The binder covered a surface made of one helix and several neighboring loops on a protein from Veneridae clams, annotated as C-type lectin domain family 10 member A-like. The binder itself was a helical miniprotein of 67 residues.

Target sequence: MLVYSRAMWKIYFIFCILWLHTDQIESCQDGWVSHDTRCYHFSHDEESLPVAALVCQNMGGELAEIETAEENVFLINKVKILQNYFWIGLTDIQEEGIWRWYSSKRLLTTTGFSSWAPGRPDNIGGKENCCQIRSDGLWGDDQCHVFKFYICEKPLGNTEIIG

Starting binder: MVADPALRRRVRRAFRRERRRIERNGGRGRAAYVRLARAFRRVIRTEFGITDPDEIDRLALIAYSSQ

Predicted structure:
């Protein structure tokens, strides 16, 4: 009797906690925009790309990784409204001229989609190792220490609250 | 300029040390991590003697990588 009562309380408590957590993970947190199966955060502050990468990770996500034209259209529509320059998670920091998604480590040539502005990346002096979405919606390379807005992403329904 | 594997490992260890220090002192929010990231550029410069801003950024990004 007593053993069953204590076990039933623990089981109910665990179910309540799981149920509450399940409800919380079905939507994007405040300040994030839902699209398809992911949540996106368009920053209100400017940072260098290394700072932005760490900030996105602190928020439970990563710098945005753009794998399809459909995803790119969604992001650039927001960027064009905001009229700012945004870092995304594409760099050639490991090997100059070889662009790779920072979070997944996948090669840009493997994922297959890109939207570089004409003449970009231009690789001037090997110093433009980070990728932005420009205010016109096209991709450009720039020096990673330049301050820009940034886009974070994370899976819908896999949200953690940190802070 | 390409950092060698031994340097990358040392820089990653230094970042983990600094991250733990901030977290032990109660720093968990976005602002604390912005300060950590900015201060870590100084750590790369002072502990590793690296002054080229582009190489500092490269090493920082390597240190912040989840793998």
């Amino acid at each position: 009797m007593l053993v069953y009562s204590r076990a039933m309380w623990k089981i109910y408590f665990i179910f309540c906690i799981l149920w509450l957590h399940t409800d919380q993970i079905e939507s994007c947190q405040d300040g994030w925009v839902s699209h398809d199966t992911r949540c996106y955060h368009f920053s209100h502050d400017e940072e260098s790309l290394p700072v932005a990468a760490l900030v996105c990770q602190n928020m439970g996500g990563e710098l945005a990784e753009i794998e399809t034209a459909e995803e790119n259209v969604f992001l650039i529509n927001k960027v064009k409204i905001l009229q700012n320059y945004f870092w995304i998670g594409l760099t050639d920091i490991q090997e100059e001229g070889i662009w790779r998604w920072y979070s997944s480590k996948r090669l840009l040539t493997t994922t297959g989609f890109s939207s570089w502005a004409p003449g970009r990346p231009d690789n001037i002096g090997g110093k433009e190792n980070c990728c932005q979405i420009r205010s016109d919606g096209l991709w450009g390379d720039d020096q990673c220490h330049v301050f820009k807005f940034y886009i974070c992403e994370k899976p819908l329904g896999n949200t953690e609250i940190i802070g | 300029m390409v950092a060698d594997p031994a340097l990358r490992r040392r820089v990653r260890r230094a970042f983990r040390r600094e991250r733990r220090r901030i977290e032990r002192n109660g720093g968990r929010g976005r602002a604390a991590y912005v300060r950590l990231a900015r201060a870590f550029r100084r750590v790369i410069r002072t502990e590793f003697g690296i002054t080229d801003p582009d190489e500092i950024d490269r090493l920082a990004l390597i240190a912040y990588s989840s793998q």

All structures and outcomes here came from modelling, so they are plausible predictions that no measurement has confirmed.

In the starting complex, the binder's first two helices lay against the target helix carrying Pro50, Val51, Leu54 and Asn58. Its third helix reached from there toward target loop residues Ile93, Tyr102, Cys144 and His145. Each design made one or more swaps in the template, meaning the best binder so far, and was compared with it.

## Design 1: V34A

V34A was computed to be unfavorable. Val34, in the binder's second helix, had packed against target Val51, whereas alanine only grazed that residue and Glu47. The shorter side chain probably gave up useful hydrophobic contact.

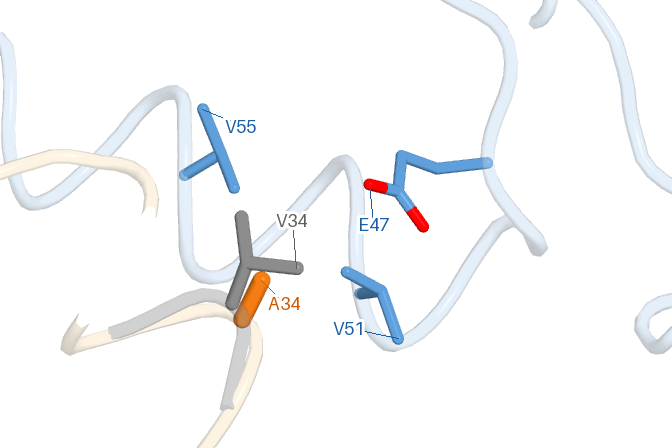
V34A beside target Glu47, Val51 and Val55, with the old side chain in gray, the new one in orange and target residues in blue. Only one of the repeated predictions is pictured each time, with dashes for its possible hydrogen bonds; the text counts only contacts that most of the models share.

## Design 2: Y64I

With Y64I, the modelled interaction got much weaker. Tyr64, in the binder's third helix, had rested on target Pro50 and Leu54 while its backbone hydrogen-bonded to target Gln57. Isoleucine kept the packing but lost the bond, suggesting that a branched aliphatic group could not seat the helix as a flat ring did.

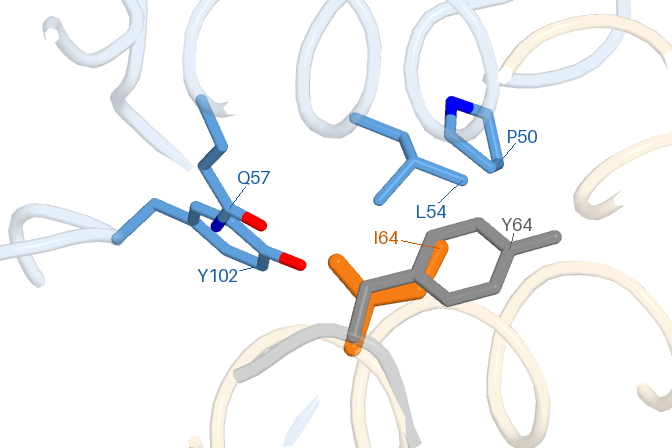
Y64I with target Pro50, Leu54, Gln57 and Tyr102.

## Design 3: L61V/I62N/Y64K

L61V/I62N/Y64K underperformed badly in silico, and the model could not place the binder reliably. Binder Leu61 had nestled among target Leu49, Pro50, Ile93 and Tyr102, while binder Ile62 only skimmed target Ile93. Shortening Leu61 and replacing the Tyr64 ring with a charged chain were both plausible causes, but neither was isolated.

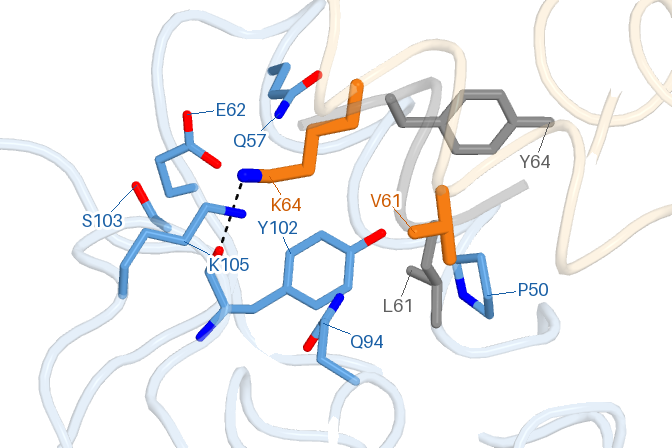
L61V and Y64K near target Pro50, Gln57, Gln94, Tyr102 and Lys105.

## Design 4: R30Y

The predicted effect of R30Y was negative. Arg30, in the binder's second helix, had formed a salt bridge with target Asp45, hydrogen-bonded to Tyr150 and packed on Val55. Tyrosine still lay on Val55 and hydrogen-bonded to target Asp45 and Glu47, but these neutral bonds may not have repaid the lost charge pair. Binder Tyr64 also lost its bond to target Gln57.

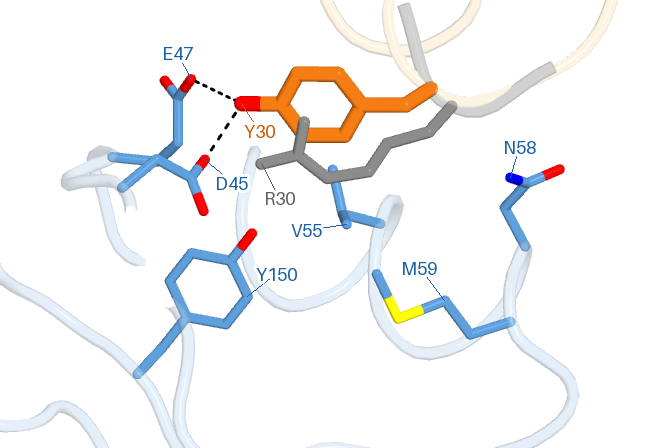
R30Y among target Asp45, Glu47, Val55 and Tyr150.

## Design 5: Y33S/R38Y/L61S

Y33S/R38Y/L61S was computed to be highly unfavorable, with no dependable binding position. Binder Tyr33 had covered target Leu54 and Asn58, while binder Arg38 had no stable partner. Small, polar serines at 33 and 61 probably stripped hydrophobic bulk from both the second and third helices.

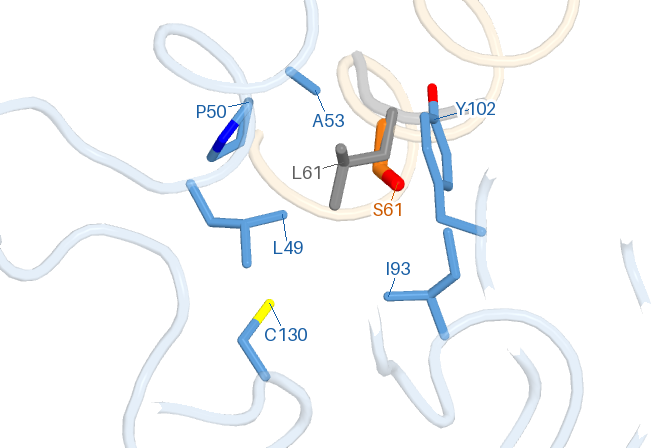
L61S overlaid on the template's pose, near target Leu49, Pro50, Ile93 and Tyr102.

## Design 6: L36N/Y64A

For L36N/Y64A, the predicted effect was strongly negative, and the binder's placement became uncertain. Binder Leu36 and Tyr64 had both pressed on target Leu54. A polar asparagine and a tiny alanine would be poor cover for that leucine, though their separate costs were unknown.

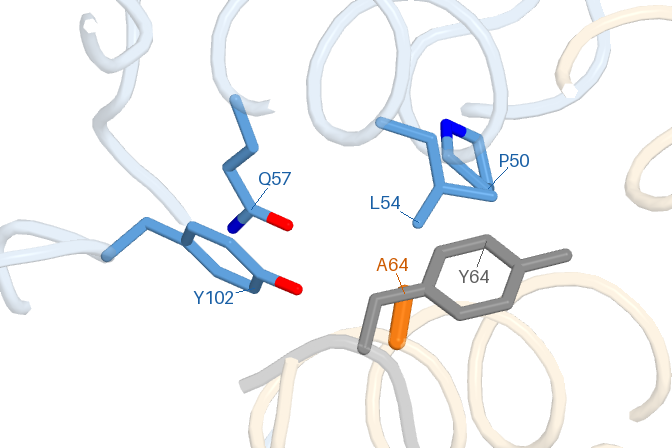
Y64A with target Pro50, Leu54, Gln57 and Tyr102.

## Design 7: D54T/Y64F

D54T/Y64F outperformed the template in silico and replaced it. Binder Phe64 preserved the packing on target Pro50 and Leu54 and the backbone bond to Gln57, so the tyrosine hydroxyl appeared dispensable. At binder position 54, aspartate had leaned on target Lys127, while threonine just brushed Gly126, Lys127 and Asn129. Binder Ala37 also gained contact with target Leu54. Either swap could have supplied the benefit.

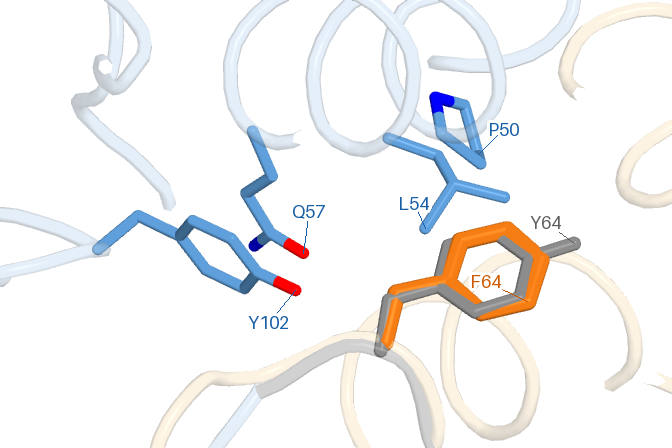
Y64F beside target Pro50, Leu54, Gln57 and Tyr102.

## Design 8: D57P

D57P made the modelled interaction far weaker, leaving no trustworthy arrangement of the complex. Asp57, in the binder's third helix, had packed on target Pro50, Cys144 and His145 and hydrogen-bonded to the histidine's backbone and side chain. Proline could not supply that polar chemistry and may also have distorted the helix.

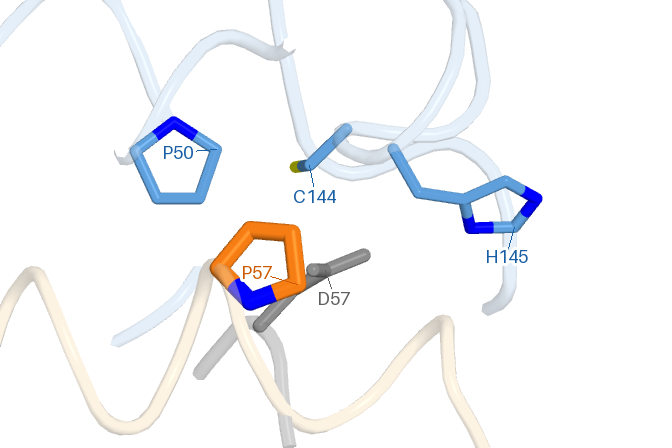
D57P superimposed on the template's pose, with target Pro50, Cys144 and His145.

## Design 9: L36K/T54K/L61E

The predicted effect of L36K/T54K/L61E was severely negative, and the model found no convincing fit. Charges replaced binder Leu36, which had faced target Leu54, and binder Leu61, which had sat in the nonpolar cluster around target Ile93. Burying charges there would probably be costly. The lysine at binder position 54 might also have repelled target Lys127.

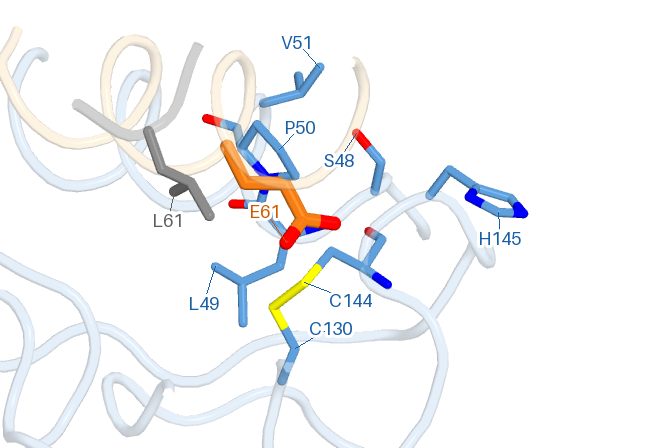
L61E laid onto the template's pose, near target Leu49, Pro50, Cys144 and His145.

## Design 10: R58Y

With R58Y, the modelled interaction got stronger, and this design became the template. Arg58, in the binder's third helix, had packed on target Ile93 and hydrogen-bonded to its backbone. Tyrosine gave up that bond but lay across both Ile93 and Gln94, suggesting that this loop suited a broad ring.

Binder Met1 also gained backbone-to-backbone bonds with those residues, and binder Thr54 settled against target Ile93. Binder Val34 slipped off target Val51, and binder Asp57 lost its bond to the side chain of target His145.

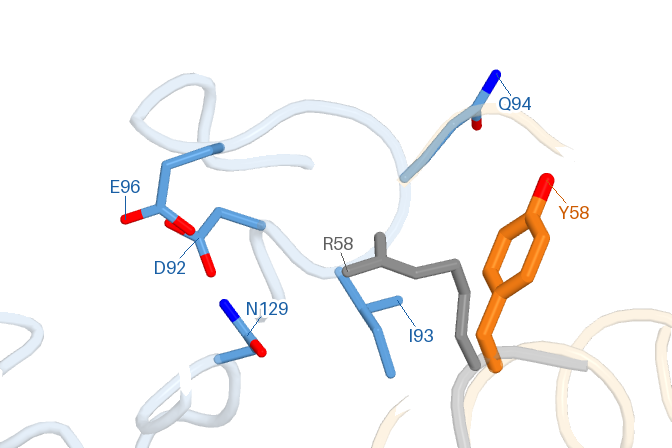
R58Y next to target Asp92, Ile93, Gln94 and Glu96.

## Design 11: F64W

F64W was computed to be about neutral, so the template kept Phe64. Tryptophan retained the contacts with target Pro50, Leu54 and Gln57, reached Ala53 and hydrogen-bonded to the Pro50 backbone. Binder Met1, meanwhile, lost its bond to target Ile93. The site accepted a larger ring, but the added contacts brought no clear advantage.

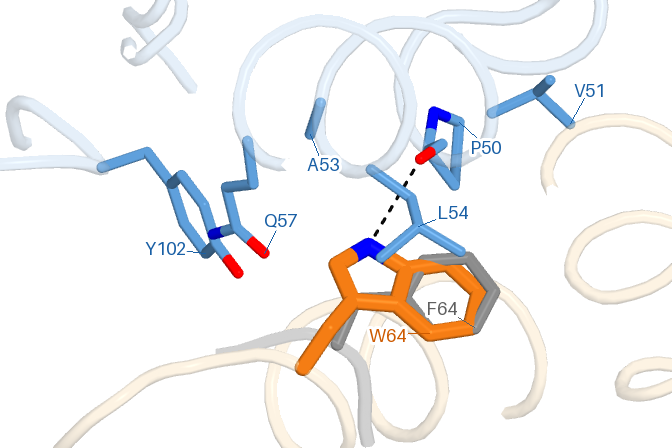
F64W with target Pro50, Ala53, Leu54 and Gln57.

## Design 12: R30P/Y33M/S65E

R30P/Y33M/S65E underperformed by a wide margin in silico, and its docking was unreliable. The swaps removed binder Arg30's salt bridge to target Asp45 and binder Tyr33's ring over target Leu54. They also altered binder Ser65, just past the third helix, which had hydrogen-bonded to target Tyr102 and Lys105. No single swap could be blamed.

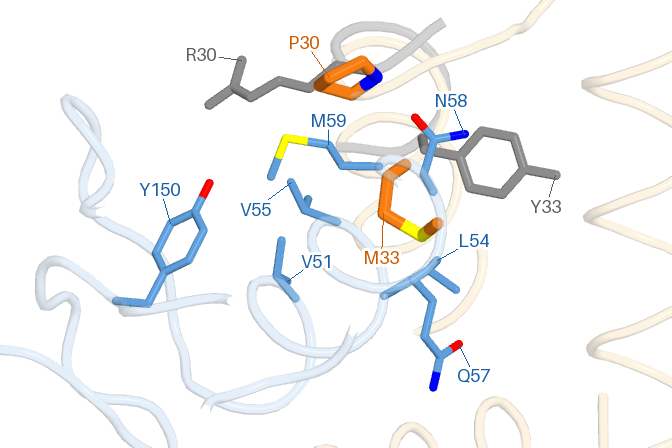
R30P and Y33M overlaid on the template's pose, near target Leu54, Val55, Asn58, Met59 and Tyr150.

## Design 13: V34K/A37D

V34K/A37D was computed to be very unfavorable. Binder Lys34 packed on target Glu47, as valine had, without forming a salt bridge. Binder Ala37 had fitted against target Val51 and Leu54, but aspartate kept only Val51, putting a charge on a nonpolar surface. That mismatch was a likely cause, although not isolated. Despite some gains elsewhere, binder Phe15 left target Leu54, and binder Met1 lost its backbone bonds.

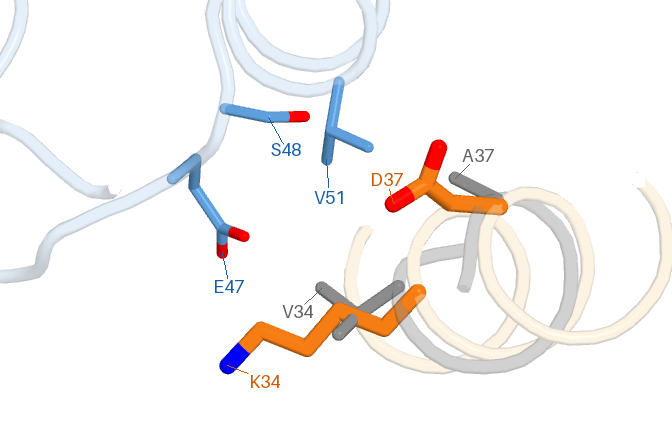
A37D and V34K near target Glu47, Ser48 and Val51, with the old binder laid onto the new pose.

## Design 14: F64I

The predicted effect of F64I was sharply negative. As in design 2, isoleucine still touched target Pro50 and Leu54, but the backbone bond to Gln57 disappeared. Binder Arg28 also lost its backbone bond to target Asn58, and binder Thr54 left target Ile93. Hydrophobicity alone again seemed insufficient at position 64.

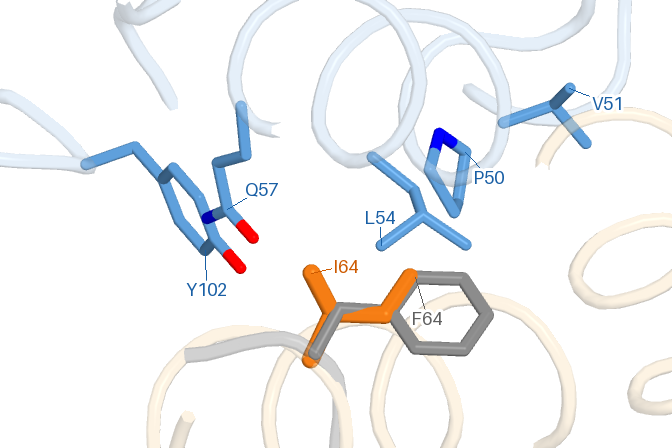
F64I beside target Pro50, Val51, Leu54 and Gln57.

## Design 15: Y33H

Y33H weakened the modelled interaction greatly. Histidine packed on target Leu54 and Asn58, as tyrosine had, and even added a hydrogen bond to Asn58. However, binder Phe15, Arg28 and Met1 lost contacts with target Leu54, Asn58 and Ile93, respectively. The smaller, more polar ring may have supported the surrounding interface less well.

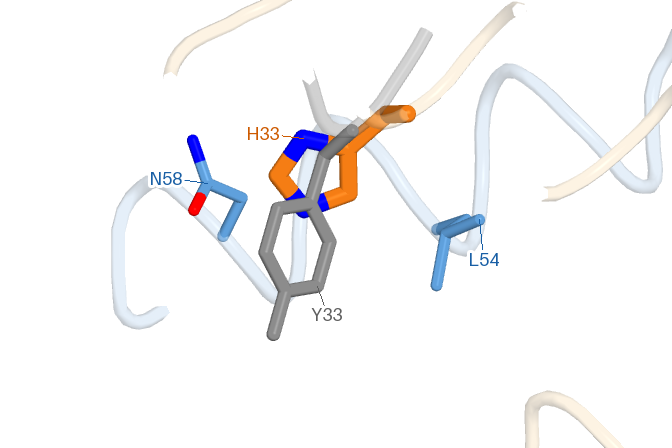
Y33H against target Leu54 and Asn58.

## Design 16: R28S/A31E/Y58R

R28S/A31E/Y58R underperformed in silico. Binder Ser28, in a loop, kept the backbone bond to target Asn58, and binder position 31 had no lasting contact before or after. Restoring binder Arg58 reversed the contact changes of design 10, including the packing on target Gln94 and the bonds from binder Met1. That made the reversion the likeliest cause.

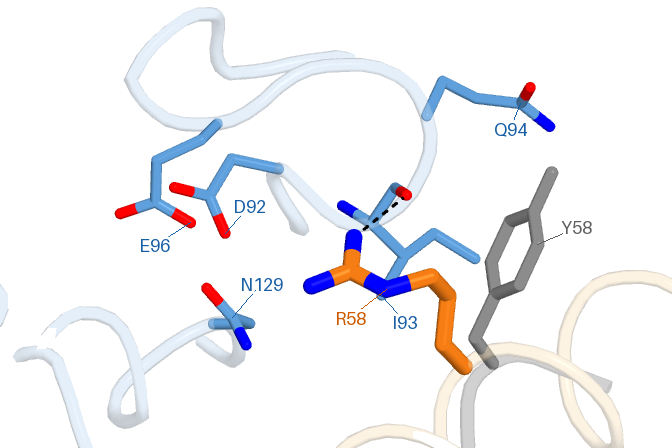
Y58R with target Asp92, Ile93, Gln94 and Glu96.

## Design 17: F64I/S65E

F64I/S65E was computed to be strongly unfavorable. Binder Glu65 kept the backbone bond to target Tyr102, packed on it and made a salt bridge with target Lys105. Binder Ile64 reached target Ala53 but again lacked the Gln57 bond. Since F64I alone had already been very costly, the new charge pair apparently could not make up for the missing ring.

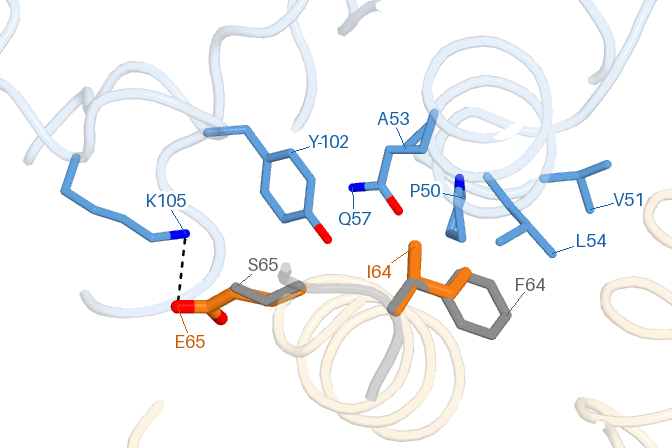
F64I and S65E near target Pro50, Leu54, Gln57, Tyr102 and Lys105.

## Design 18: R30P/V34A/A60Q

The predicted effect of R30P/V34A/A60Q was positive, making it the new template. Binder Pro30 packed on target Met59 in place of arginine's contacts with Asp45, Val55 and Tyr150. Proline is often tolerated near the start of a helix, where this one sat. Binder Ala34 touched the target only lightly, while binder Gln60 packed on target Pro50, which alanine had scarcely reached.

Binder Arg38 gained packing on target Val51. Binder Asp57 regained its side-chain bond to target His145 but left Pro50, and binder Thr54 left target Ile93. No swap could be credited alone, and V34A by itself had been unfavorable in an earlier template.

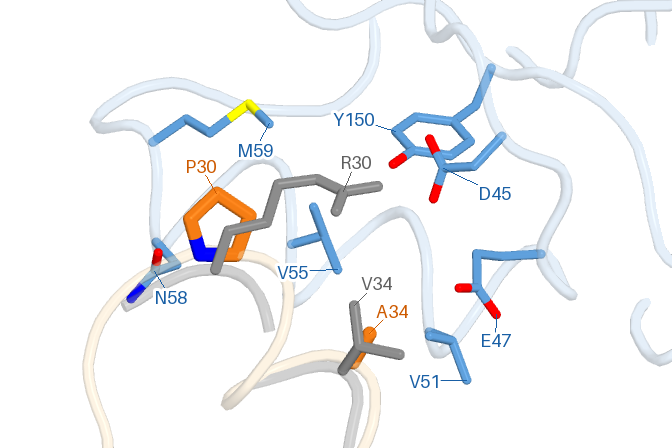
R30P and V34A among target Asp45, Glu47, Val51, Val55 and Met59.

## Design 19: G29V

With G29V, the modelled interaction got weaker. Position 29, in the loop before the binder's second helix, only grazed target Asn58 with either residue, but binder Tyr33 lost its packing on target Leu54. Glycine may have permitted a turn that valine strained, shifting the helix that followed.

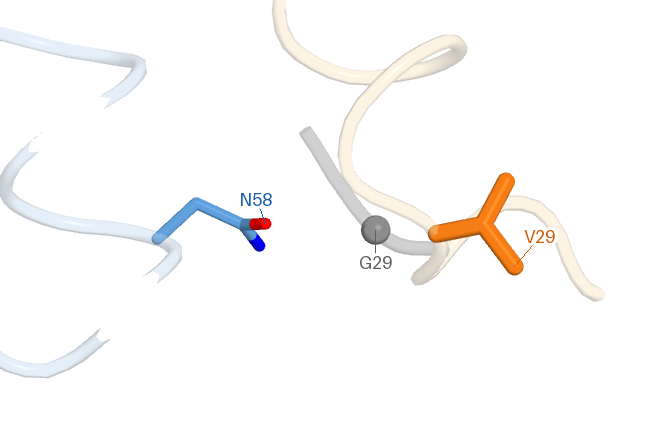
G29V beside target Asn58.

## The resulting binder

Design 18 was the best overall. It carried R30P/V34A/D54T/R58Y/A60Q/Y64F and far outperformed the starting binder in silico, with a confidently predicted interface.

Final binder: MVADPALRRRVRRAFRRERRRIERNGGRGPAAYARLARAFRRVIRTEFGITDPTEIDYLQLIAFSSQ

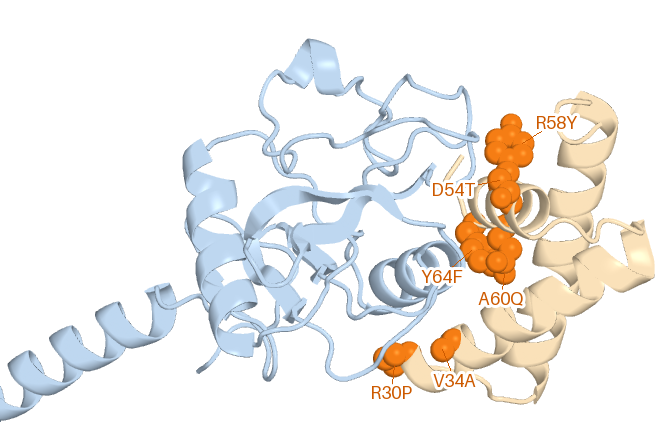
The whole final complex, with the target in pale blue, the binder in pale orange and side chains that differ from the start as orange spheres.

## What the target wanted

The predictions favored nonpolar cover over target Pro50, Val51 and Leu54, supplied by binder Phe15, Tyr33, Ala37 and Phe64. Position 64 needed an aromatic ring, with phenylalanine, tyrosine and tryptophan all accommodated. At position 33, tyrosine was much preferred to histidine.

Toward the target loops, the predictions favored binder Tyr58 over Ile93 and Gln94, and binder Asp57 bonded to His145. Binder Leu61 filled the space among target Leu49, Pro50, Ile93 and Tyr102. Every design that replaced it fared very poorly, though always alongside other swaps.

The edges appeared more adaptable. Binder Pro30 on target Met59 and binder Gln60 on target Pro50 were favored as part of a combination with Ala34. In the final model, binder Arg38 paired with target Glu47, and binder Ser65 bonded to target Tyr102 and Lys105.

The predictions argued against isoleucine at binder position 64, proline at 57 and valine in place of Gly29. Less directly, they argued against charged or small polar side chains at 36, 37 and 61. An added hydrogen bond or salt bridge did not compensate when a favored ring was lost.